# Fitting a nanobody to a peptidyl-prolyl isomerase

An arginine stands on a loop of our target, a bacterial peptidyl-prolyl cis-trans isomerase, beside a site rich in aromatic side chains. We approach it with a nanobody binder. All structures here are computed, and every verdict rests on a prediction, not a measured affinity.

Target: MKYTVLKEGIGTDIKAGDQASVHYIGWLKDNGNLFDSSRQRGNPFVFPVGAGRVIRGWDIGVDMMKVGGHWIFILPPELAYGQRGAGGDIPPGATLVFDVEVLGIQ

Starting binder: QVKLEESGGGLVQAGGSLRLSCAASGSFSIISHIGWFRQAPGKEREFVADIKISDGSTYYADSVKGRFTIYRDNYKNTVYLQMNSLKPEDTAVYYCNAIHETLVGQYWGQGTQVTVSS

A model of the two together, with the target as the first chain:
């Protein structure tokens, strides 16, 4: 996968088992269509890092971040939803782009 | 939390049929898709079928089209995979997977063994 660091953050390093609280925006690389946004919903998304509770690219990528970090991830399909997609929302074989900001650890 | 429990696996002769069940405990309203994957020994896990909960739209891997049918029980938090015309190459552990409404979150079941003998 590829990533760009917009803000490194000065807080604690994220590690496996942390309950990371994030804001994110996700869109399809090929056409720029947004498929999801925690910012539009107004609530952070909280998940256990490294537990397989998110797509593989998130478990890898968020583990590299710090609290207060803000990164852009480009996830190839094998680190996202592969040939399955998420029918009607994410096409098979889609490369996904995520703007992810780590707000804290719960 | 959502927990997924697969059932219905077993041993069946080639040409036979099985129906797998995936029961979701917890809130079904936070799940956008439920699907099935399978993994044979020494191979990578591969997609089998998917159903979008909101409208019932279905999606299949080419290898199973026309033989397998995924559907939802209208009155239960359960999704089924009807597997017909089974072949020895369908032998695998079958895993249920649910995609959270956030489209990044997901849940996996523990798997159920399907063995197709010749």
């Amino acid at each position: 996968m590829k990533y760009t660091v917009l803000k490194e953050g000065i807080g604690t390093d994220i590690k496996a088992g942390d309950q990371a609280s994030v804001h994110y925006i996700g869109w399809l690389k090929d056409n720029g269509n947004l498929f999801d946004s925690s910012r539009q919903r107004g609530n952070p998304f909280v998940f256990p890092v490294g537990a397989g509770r998110v797509i593989r690219g998130w478990d890898i990528g968020v583990d590299m971040m710090k609290v207060g970090g803000h990164w852009i991830f480009i996830l190839p399909p094998e680190l996202a939803y592969g040939q399955r997609g998420a029918g009607g929302d994410i096409p098979p074989g889609a490369t996904l782009v995520f703007d992810v900001e780590v707000l804290g650890i719960q | 939390q959502v927990k997924l429990e697969e059932s219905g696996g077993g041993l069946v002769q080639a040409g036979g049929s099985l129906r797998l069940s995936c029961a979701a405990s917890g809130s079904f309203s936070i799940i956008s898709h439920i699907g099935w994957f399978r993994q044979a020994p020494g191979k990578e896990r591969e997609f089998v079928a998917d159903i979008k909960i909101s409208d019932g739209s279905t999606y299949y891997a080419d290898s199973v089209k026309g033989r397998f049918t995924i559907y939802r029980d209208n009155y239960k938090n359960t999704v089924y995979l009807q597997m017909n015309s089974l072949k020895p190459e369908d032998t695998a552990v079958y895993y249920c997977n649910a995609i959270h409404e956030t489209l990044v979150g997901q849940y996996w079941g523990q798997g159920t063994q399907v063995t197709v003998s010749s």

Numbering runs sequentially along each chain, not by an antibody scheme. The arginine is target R84. In the starting model, binder F37, F47, D50, N97 and I99 surround it, while CDR3 reaches target F45, W58 and F98. Every change is to the binder, and each mutant is built from and compared with the running best.

## 1. Position 33

Q: In your opinion, does H33→N push predicted affinity up or down?

A: Up. In CDR1, asparagine keeps histidine's hydrogen bond to the target G87 backbone but gives up packing on A86, G87 and D89. Binder K52 shifts from target D89 to G87, and binder D50 packs on target R84. The smaller side chain may let its neighbours settle. This becomes the running best.

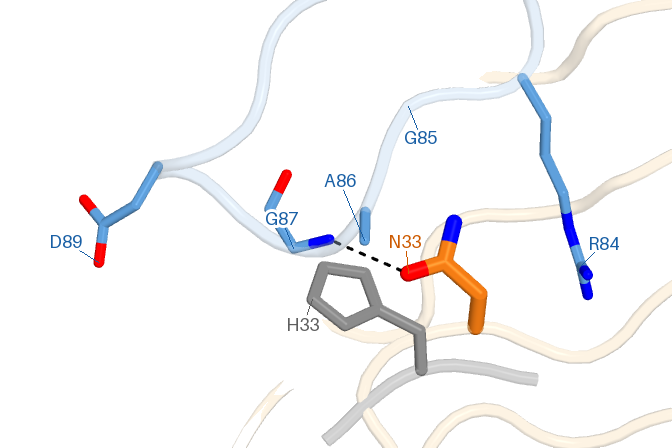
H33→N beside target R84, G87 and D89, with the old side chain gray, the new orange and target residues blue. Each close-up shows one of several predicted models, with close polar atoms joined by dashes; the discussion ignores those that don't recur across predictions.

## 2. Position 100

Q: Does H100→D favour or disfavour predicted binding?

A: Neither. Both residues lack steady target contact at this CDR3 position, so the new charge probably has nothing to act on. H100 stays.

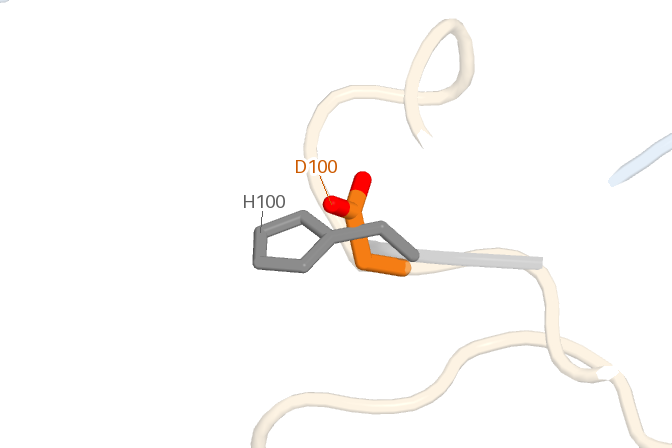
H100→D, with no target residue close enough to draw.

## 3. Position 33

Q: Is modelled binding worse or better with N33→L?

A: Much worse, and the binder cannot be placed reliably. Unlike asparagine or histidine, leucine has no side-chain group to hydrogen-bond with the target G87 backbone, a plausible cause. N33 stays.

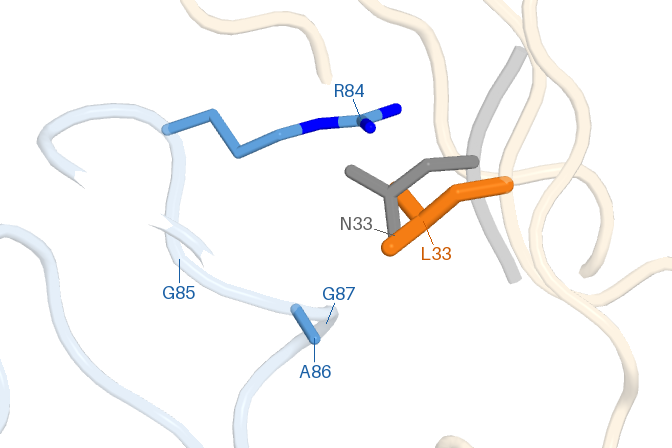
N33→L near target R84, G85, A86 and G87.

## 4. Positions 34, 50, 102 and 105

Q: Might I34→L/D50→Y/T102→I/G105→I make a weaker predicted binder?

A: Yes, far weaker, so it is dropped. The new isoleucines at 102 and 105 pack on target R41 and F45, and L34 has no steady contact. Tyrosine, however, loses aspartate's salt bridge to target R84, and binder N97 and I99 also let go of that arginine. Its lost partners are the likeliest explanation, though no change is isolated.

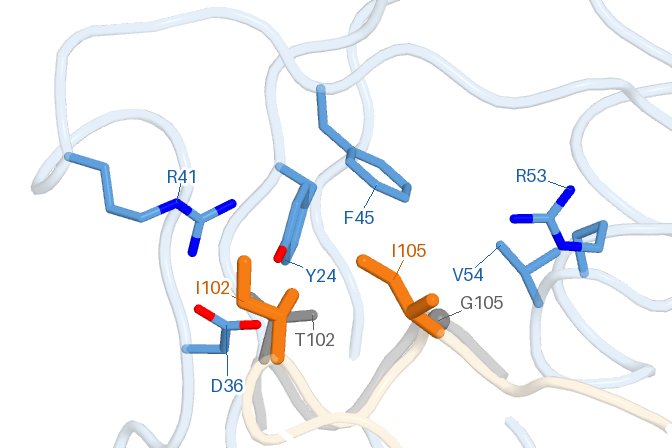
T102→I/G105→I near target D36, R41, F45 and R53.

## 5. Position 52

Q: Would you expect K52→N to destabilise the complex?

A: No, predicted stability stays about the same. In CDR2, lysine packs on target G87 and hydrogen-bonds to its backbone, whereas asparagine only grazes G87 and G88. Those lysine contacts seem dispensable, but K52 stays.

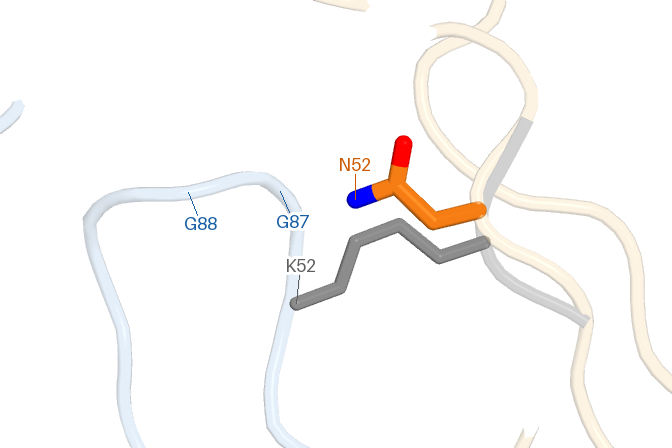
K52→N beside target G87 and G88.

## 6. Positions 33, 34, 59 and 106

Q: Does N33→Y/I34→Q/Y59→N/Q106→M impair predicted binding?

A: Yes, severely, and no dependable complex emerges. In the running best, binder N33 bonds to target G87, Y59 packs on target Q83 and R84, and Q106 bonds to the backbone of target G52, R53 and V54. Methionine lacks glutamine's hydrogen-bonding amide, and tyrosine may crowd position 33, but the blame cannot be divided. Nothing is kept.

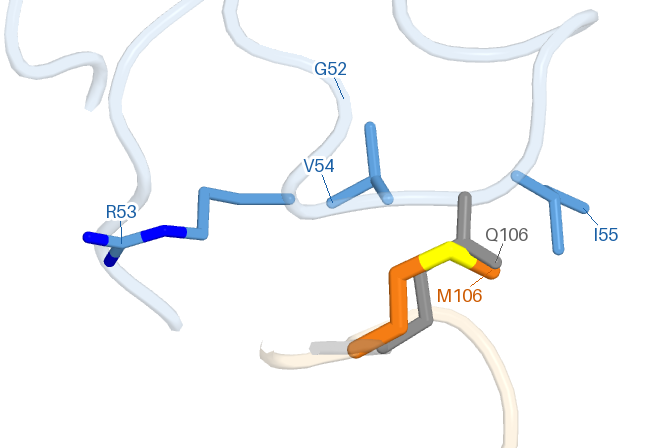
Q106→M beside target G52, R53, V54 and I55.

## 7. Positions 103 and 105

Q: Which way does L103→Y/G105→Q move computed affinity?

A: Up. Tyrosine keeps leucine's packing on target F35, A86 and I90 and its backbone bond to Y81, and adds a hydrogen bond to D89. Glutamine packs on target F45, which glycine only brushes. Either addition could help, and both enter the running best.

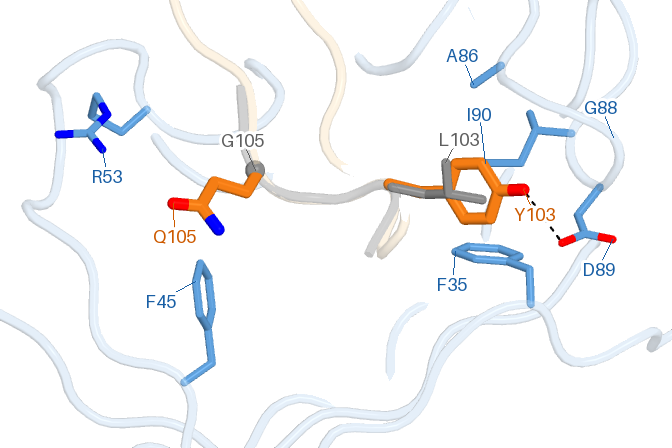
L103→Y/G105→Q among target F35, F45, D89 and I90.

## 8. Positions 52 and 99

Q: Is predicted binding favoured or disfavoured by K52→S/I99→A?

A: Neither. Serine loses target G87, and alanine keeps only Y81 of isoleucine's target partners Y81, R84 and A86. Binder N97 loses its bond to target R84, while binder Y103 gains packing on target Y81, perhaps compensating. The running best stands.

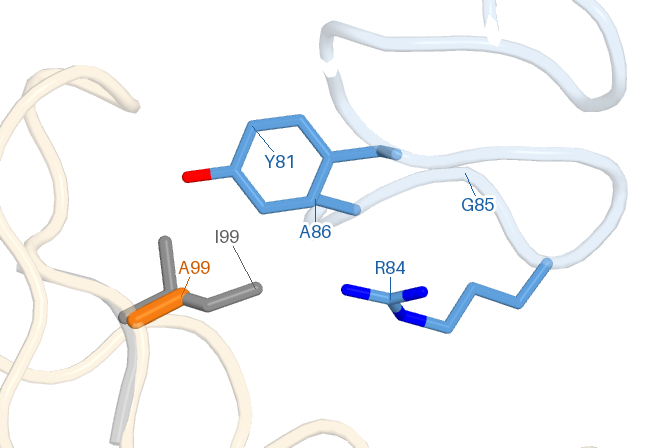
I99→A near target Y81, R84 and A86.

## 9. Positions 33 and 99

Q: Is modelled binding worse or better with N33→H/I99→L?

A: Far worse, so both are discarded. Histidine keeps the bond to target G87 and adds packing, while leucine holds target Y81 and R84 but loses A86. Leucine's different branching may fit poorly, yet these small shifts hardly explain so large a fall.

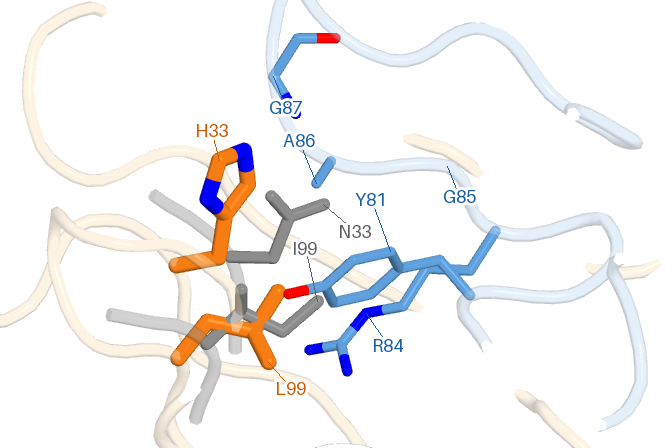
N33→H/I99→L near target Y81, R84, A86 and G87.

## 10. Positions 33, 34, 103 and 104

Q: Can you tell whether N33→H/I34→F/Y103→R/V104→P weakens predicted binding?

A: It strengthens it, and all four are carried forward. Like valine, proline packs on target Y24 and W58 and bonds to the I55 backbone, but it trades packing on V54 and F98 for F45 and I55. Its ring may stiffen CDR3 in a fitting shape. Arginine keeps the backbone bond to target Y81, loses D89 and packs on R41 despite their like charges. H33 and F34 make only glancing contact, and binder S32 now bonds to target G87. No single change can be credited.

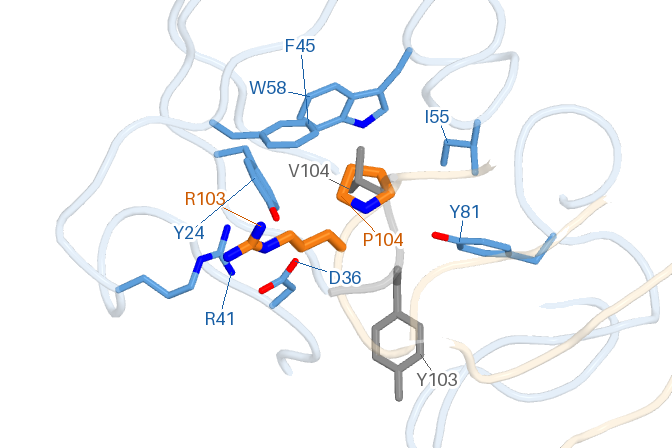
Y103→R/V104→P among target Y24, R41, F45, I55, W58 and Y81.

## 11. Position 32

Q: Would you expect S32→H to destabilise the complex?

A: Yes, the predicted loss is large. Histidine packs on target G87 but loses serine's hydrogen bond to its backbone. A small hydroxyl seems to suit this glycine-rich loop better than a ring. S32 stays.

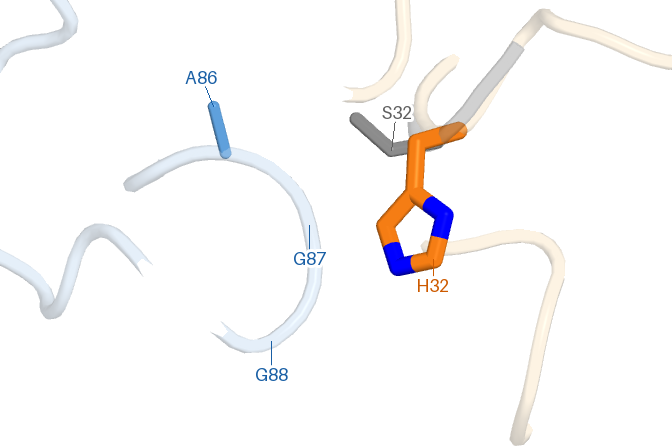
S32→H beside target A86, G87 and G88.

## 12. Positions 97 and 99

Q: Does N97→W/I99→L impair modelled binding?

A: Yes, badly, leaving no trustworthy placement. Binder N97 hydrogen-bonds to target R84, and I99 packs against it and Y81. Tryptophan may crowd the arginine out, though L99 is also suspect. Neither is kept.

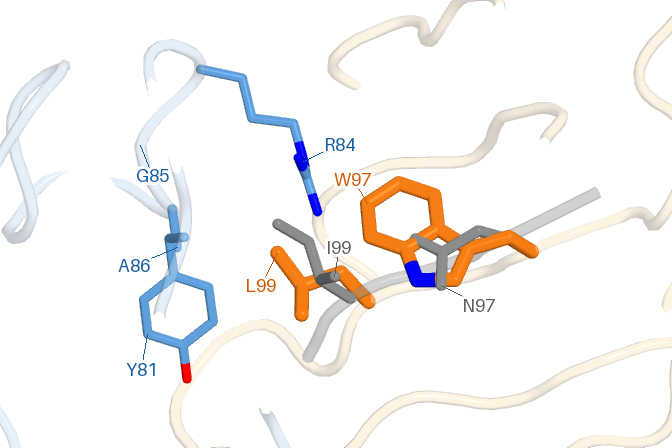
N97→W/I99→L near target Y81, R84 and A86.

## 13. Positions 99, 103, 104 and 105

Q: Would you say I99→L/R103→K/P104→V/Q105→G sends predicted affinity up or down?

A: Sharply down, so it is dropped. Lysine gains a salt bridge to target D89, and valine still packs among the aromatics. But glycine gives up packing on target F45, and binder S32 loses its bond to target G87. Losing glutamine and proline may loosen CDR3, and L99 again accompanies a large fall.

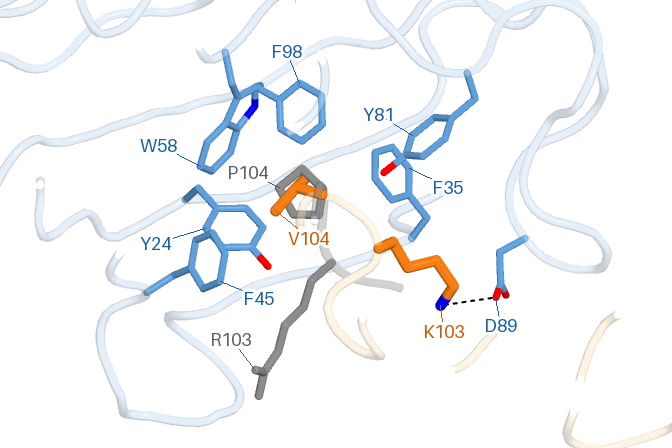
R103→K/P104→V among target Y24, F45, W58, D89 and F98.

## 14. Positions 28 and 107

Q: Does F28→I/Y107→W favour or disfavour computed binding?

A: It favours binding, and becomes the running best. Neither residue at 28 touches the target steadily, and tryptophan merely skims target R53, where tyrosine has no lasting contact. The contacts do not explain the gain.

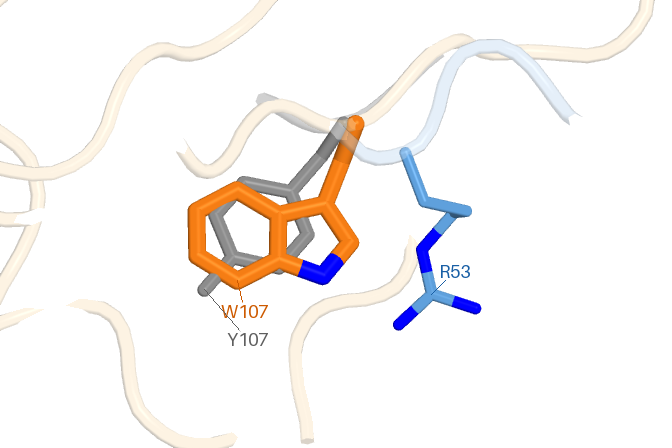
Y107→W beside target R53.

## 15. Positions 50, 59, 103 and 104

Q: Is predicted binding worse or better with D50→E/Y59→A/R103→Q/P104→D?

A: Much worse, with no convincing complex. Aspartate brings a charge to proline's nonpolar seat by target W58, and the longer glutamate may misalign the salt bridge to target R84. Binder Y59's packing on target Q83 and R103's on R41 and F45 are also at stake. All are discarded.

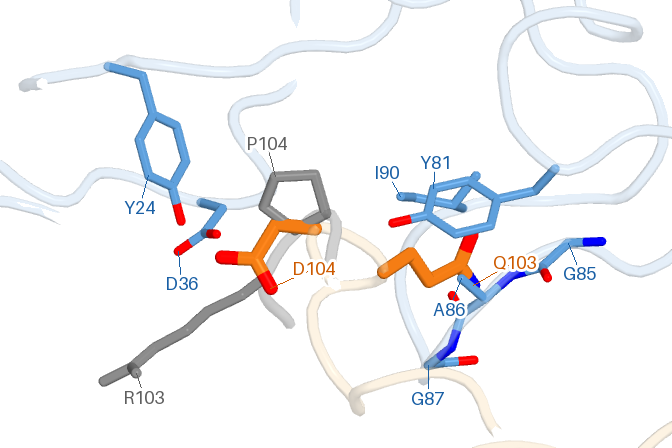
R103→Q/P104→D laid onto the earlier design's pose, near target Y24, D36 and Y81.

## 16. Positions 52 and 102

Q: Might K52→G/T102→V make a weaker predicted binder?

A: Yes, weaker, and it is not kept. Glycine loses a faint contact with target G87, valine packs on target D36, and binder P104 loses target F45. Since asparagine and serine are tolerated at 52, glycine's flexibility or the loss of threonine's hydroxyl beside an acid may be responsible.

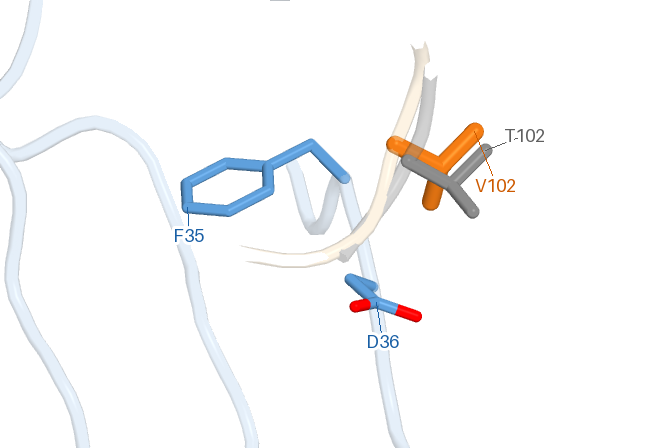
T102→V beside target F35 and D36.

## 17. Position 104

Q: Would you expect P104→Y to destabilise the complex?

A: Yes, greatly, in a prediction that finds no reliable pose. Proline nestles against target Y24, F45, I55 and W58. Valine also fits there, so tyrosine is probably too large. P104 stays.

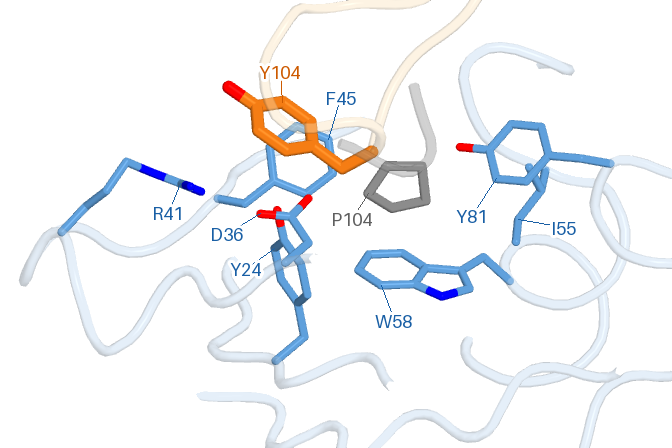
P104→Y among target Y24, F45, I55 and W58.

## 18. Positions 103 and 104

Q: Does R103→I/P104→L impair predicted binding?

A: Yes, heavily, and the binder's position becomes uncertain. Leucine is nonpolar but may overfill proline's place by target W58, while isoleucine may not reproduce arginine's packing on target R41 and F45. Neither is isolated or kept.

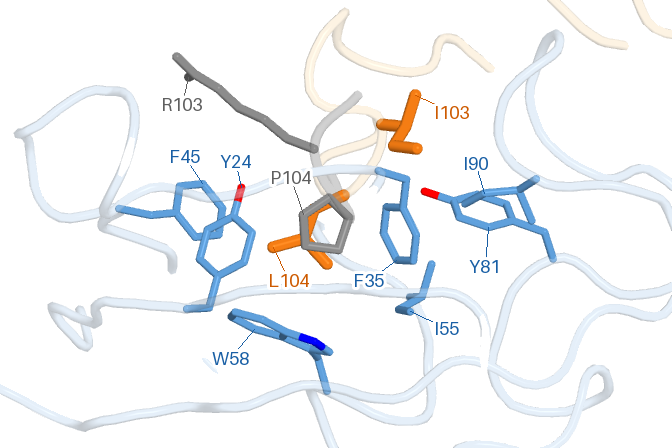
R103→I/P104→L near target F35, F45, W58 and Y81.

## 19. Positions 102 and 104

Q: Do you think T102→N/P104→K pushes modelled affinity up or down?

A: Far down, without a credible pose. Threonine only brushes target F35 and D36, so suspicion falls mainly on placing a long, charged lysine in the aromatic pocket. The running best stands.

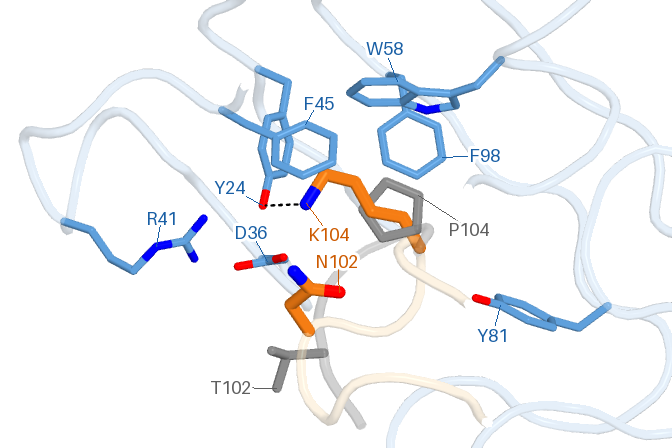
T102→N/P104→K near target Y24, D36, F45 and W58.

## What this target wants

The best design is mutant 14, which has a confidently modelled interface and far better predicted binding than the start. It carries F28→I/I34→F/L103→R/V104→P/G105→Q/Y107→W, with position 33 back at histidine.

Final binder: QVKLEESGGGLVQAGGSLRLSCAASGSISIISHFGWFRQAPGKEREFVADIKISDGSTYYADSVKGRFTIYRDNYKNTVYLQMNSLKPEDTAVYYCNAIHETRPQQWWGQGTQVTVSS

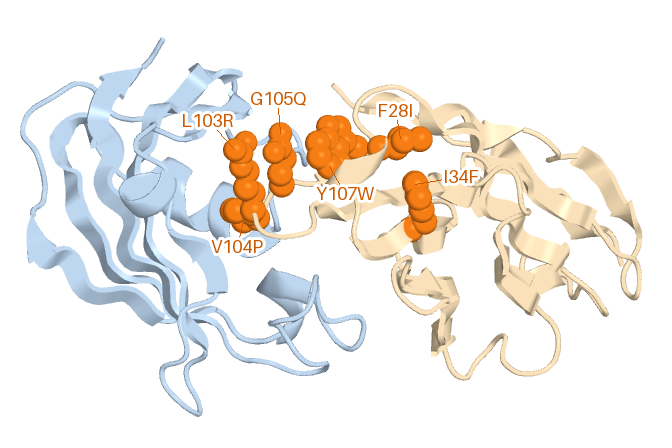
The final complex, with the target pale blue, the binder pale orange and side chains that differ from the start as orange spheres.

The predictions favour a compact, nonpolar residue at binder 104, proline in the best design, against target Y24, F45, I55 and W58. Around it, binder 103 takes a large side chain such as tyrosine or arginine, Q105 packs on target F45, and Q106 hydrogen-bonds to the backbone of target R53 and V54.

At target R84, they favour keeping binder D50 for the salt bridge, N97 for a hydrogen bond, and F37, F47 and I99 for packing. The target G87 backbone suits a modest polar partner, binder S32 or N33. Binder 100 and, within limits, 52 look more forgiving.

The predictions disfavour histidine at binder 32, leucine at 33 and tyrosine at 104. On the less direct evidence of combined changes, they also argue against charge or leucine at 104, leucine at 99, and bulky aromatics at 50 or 97.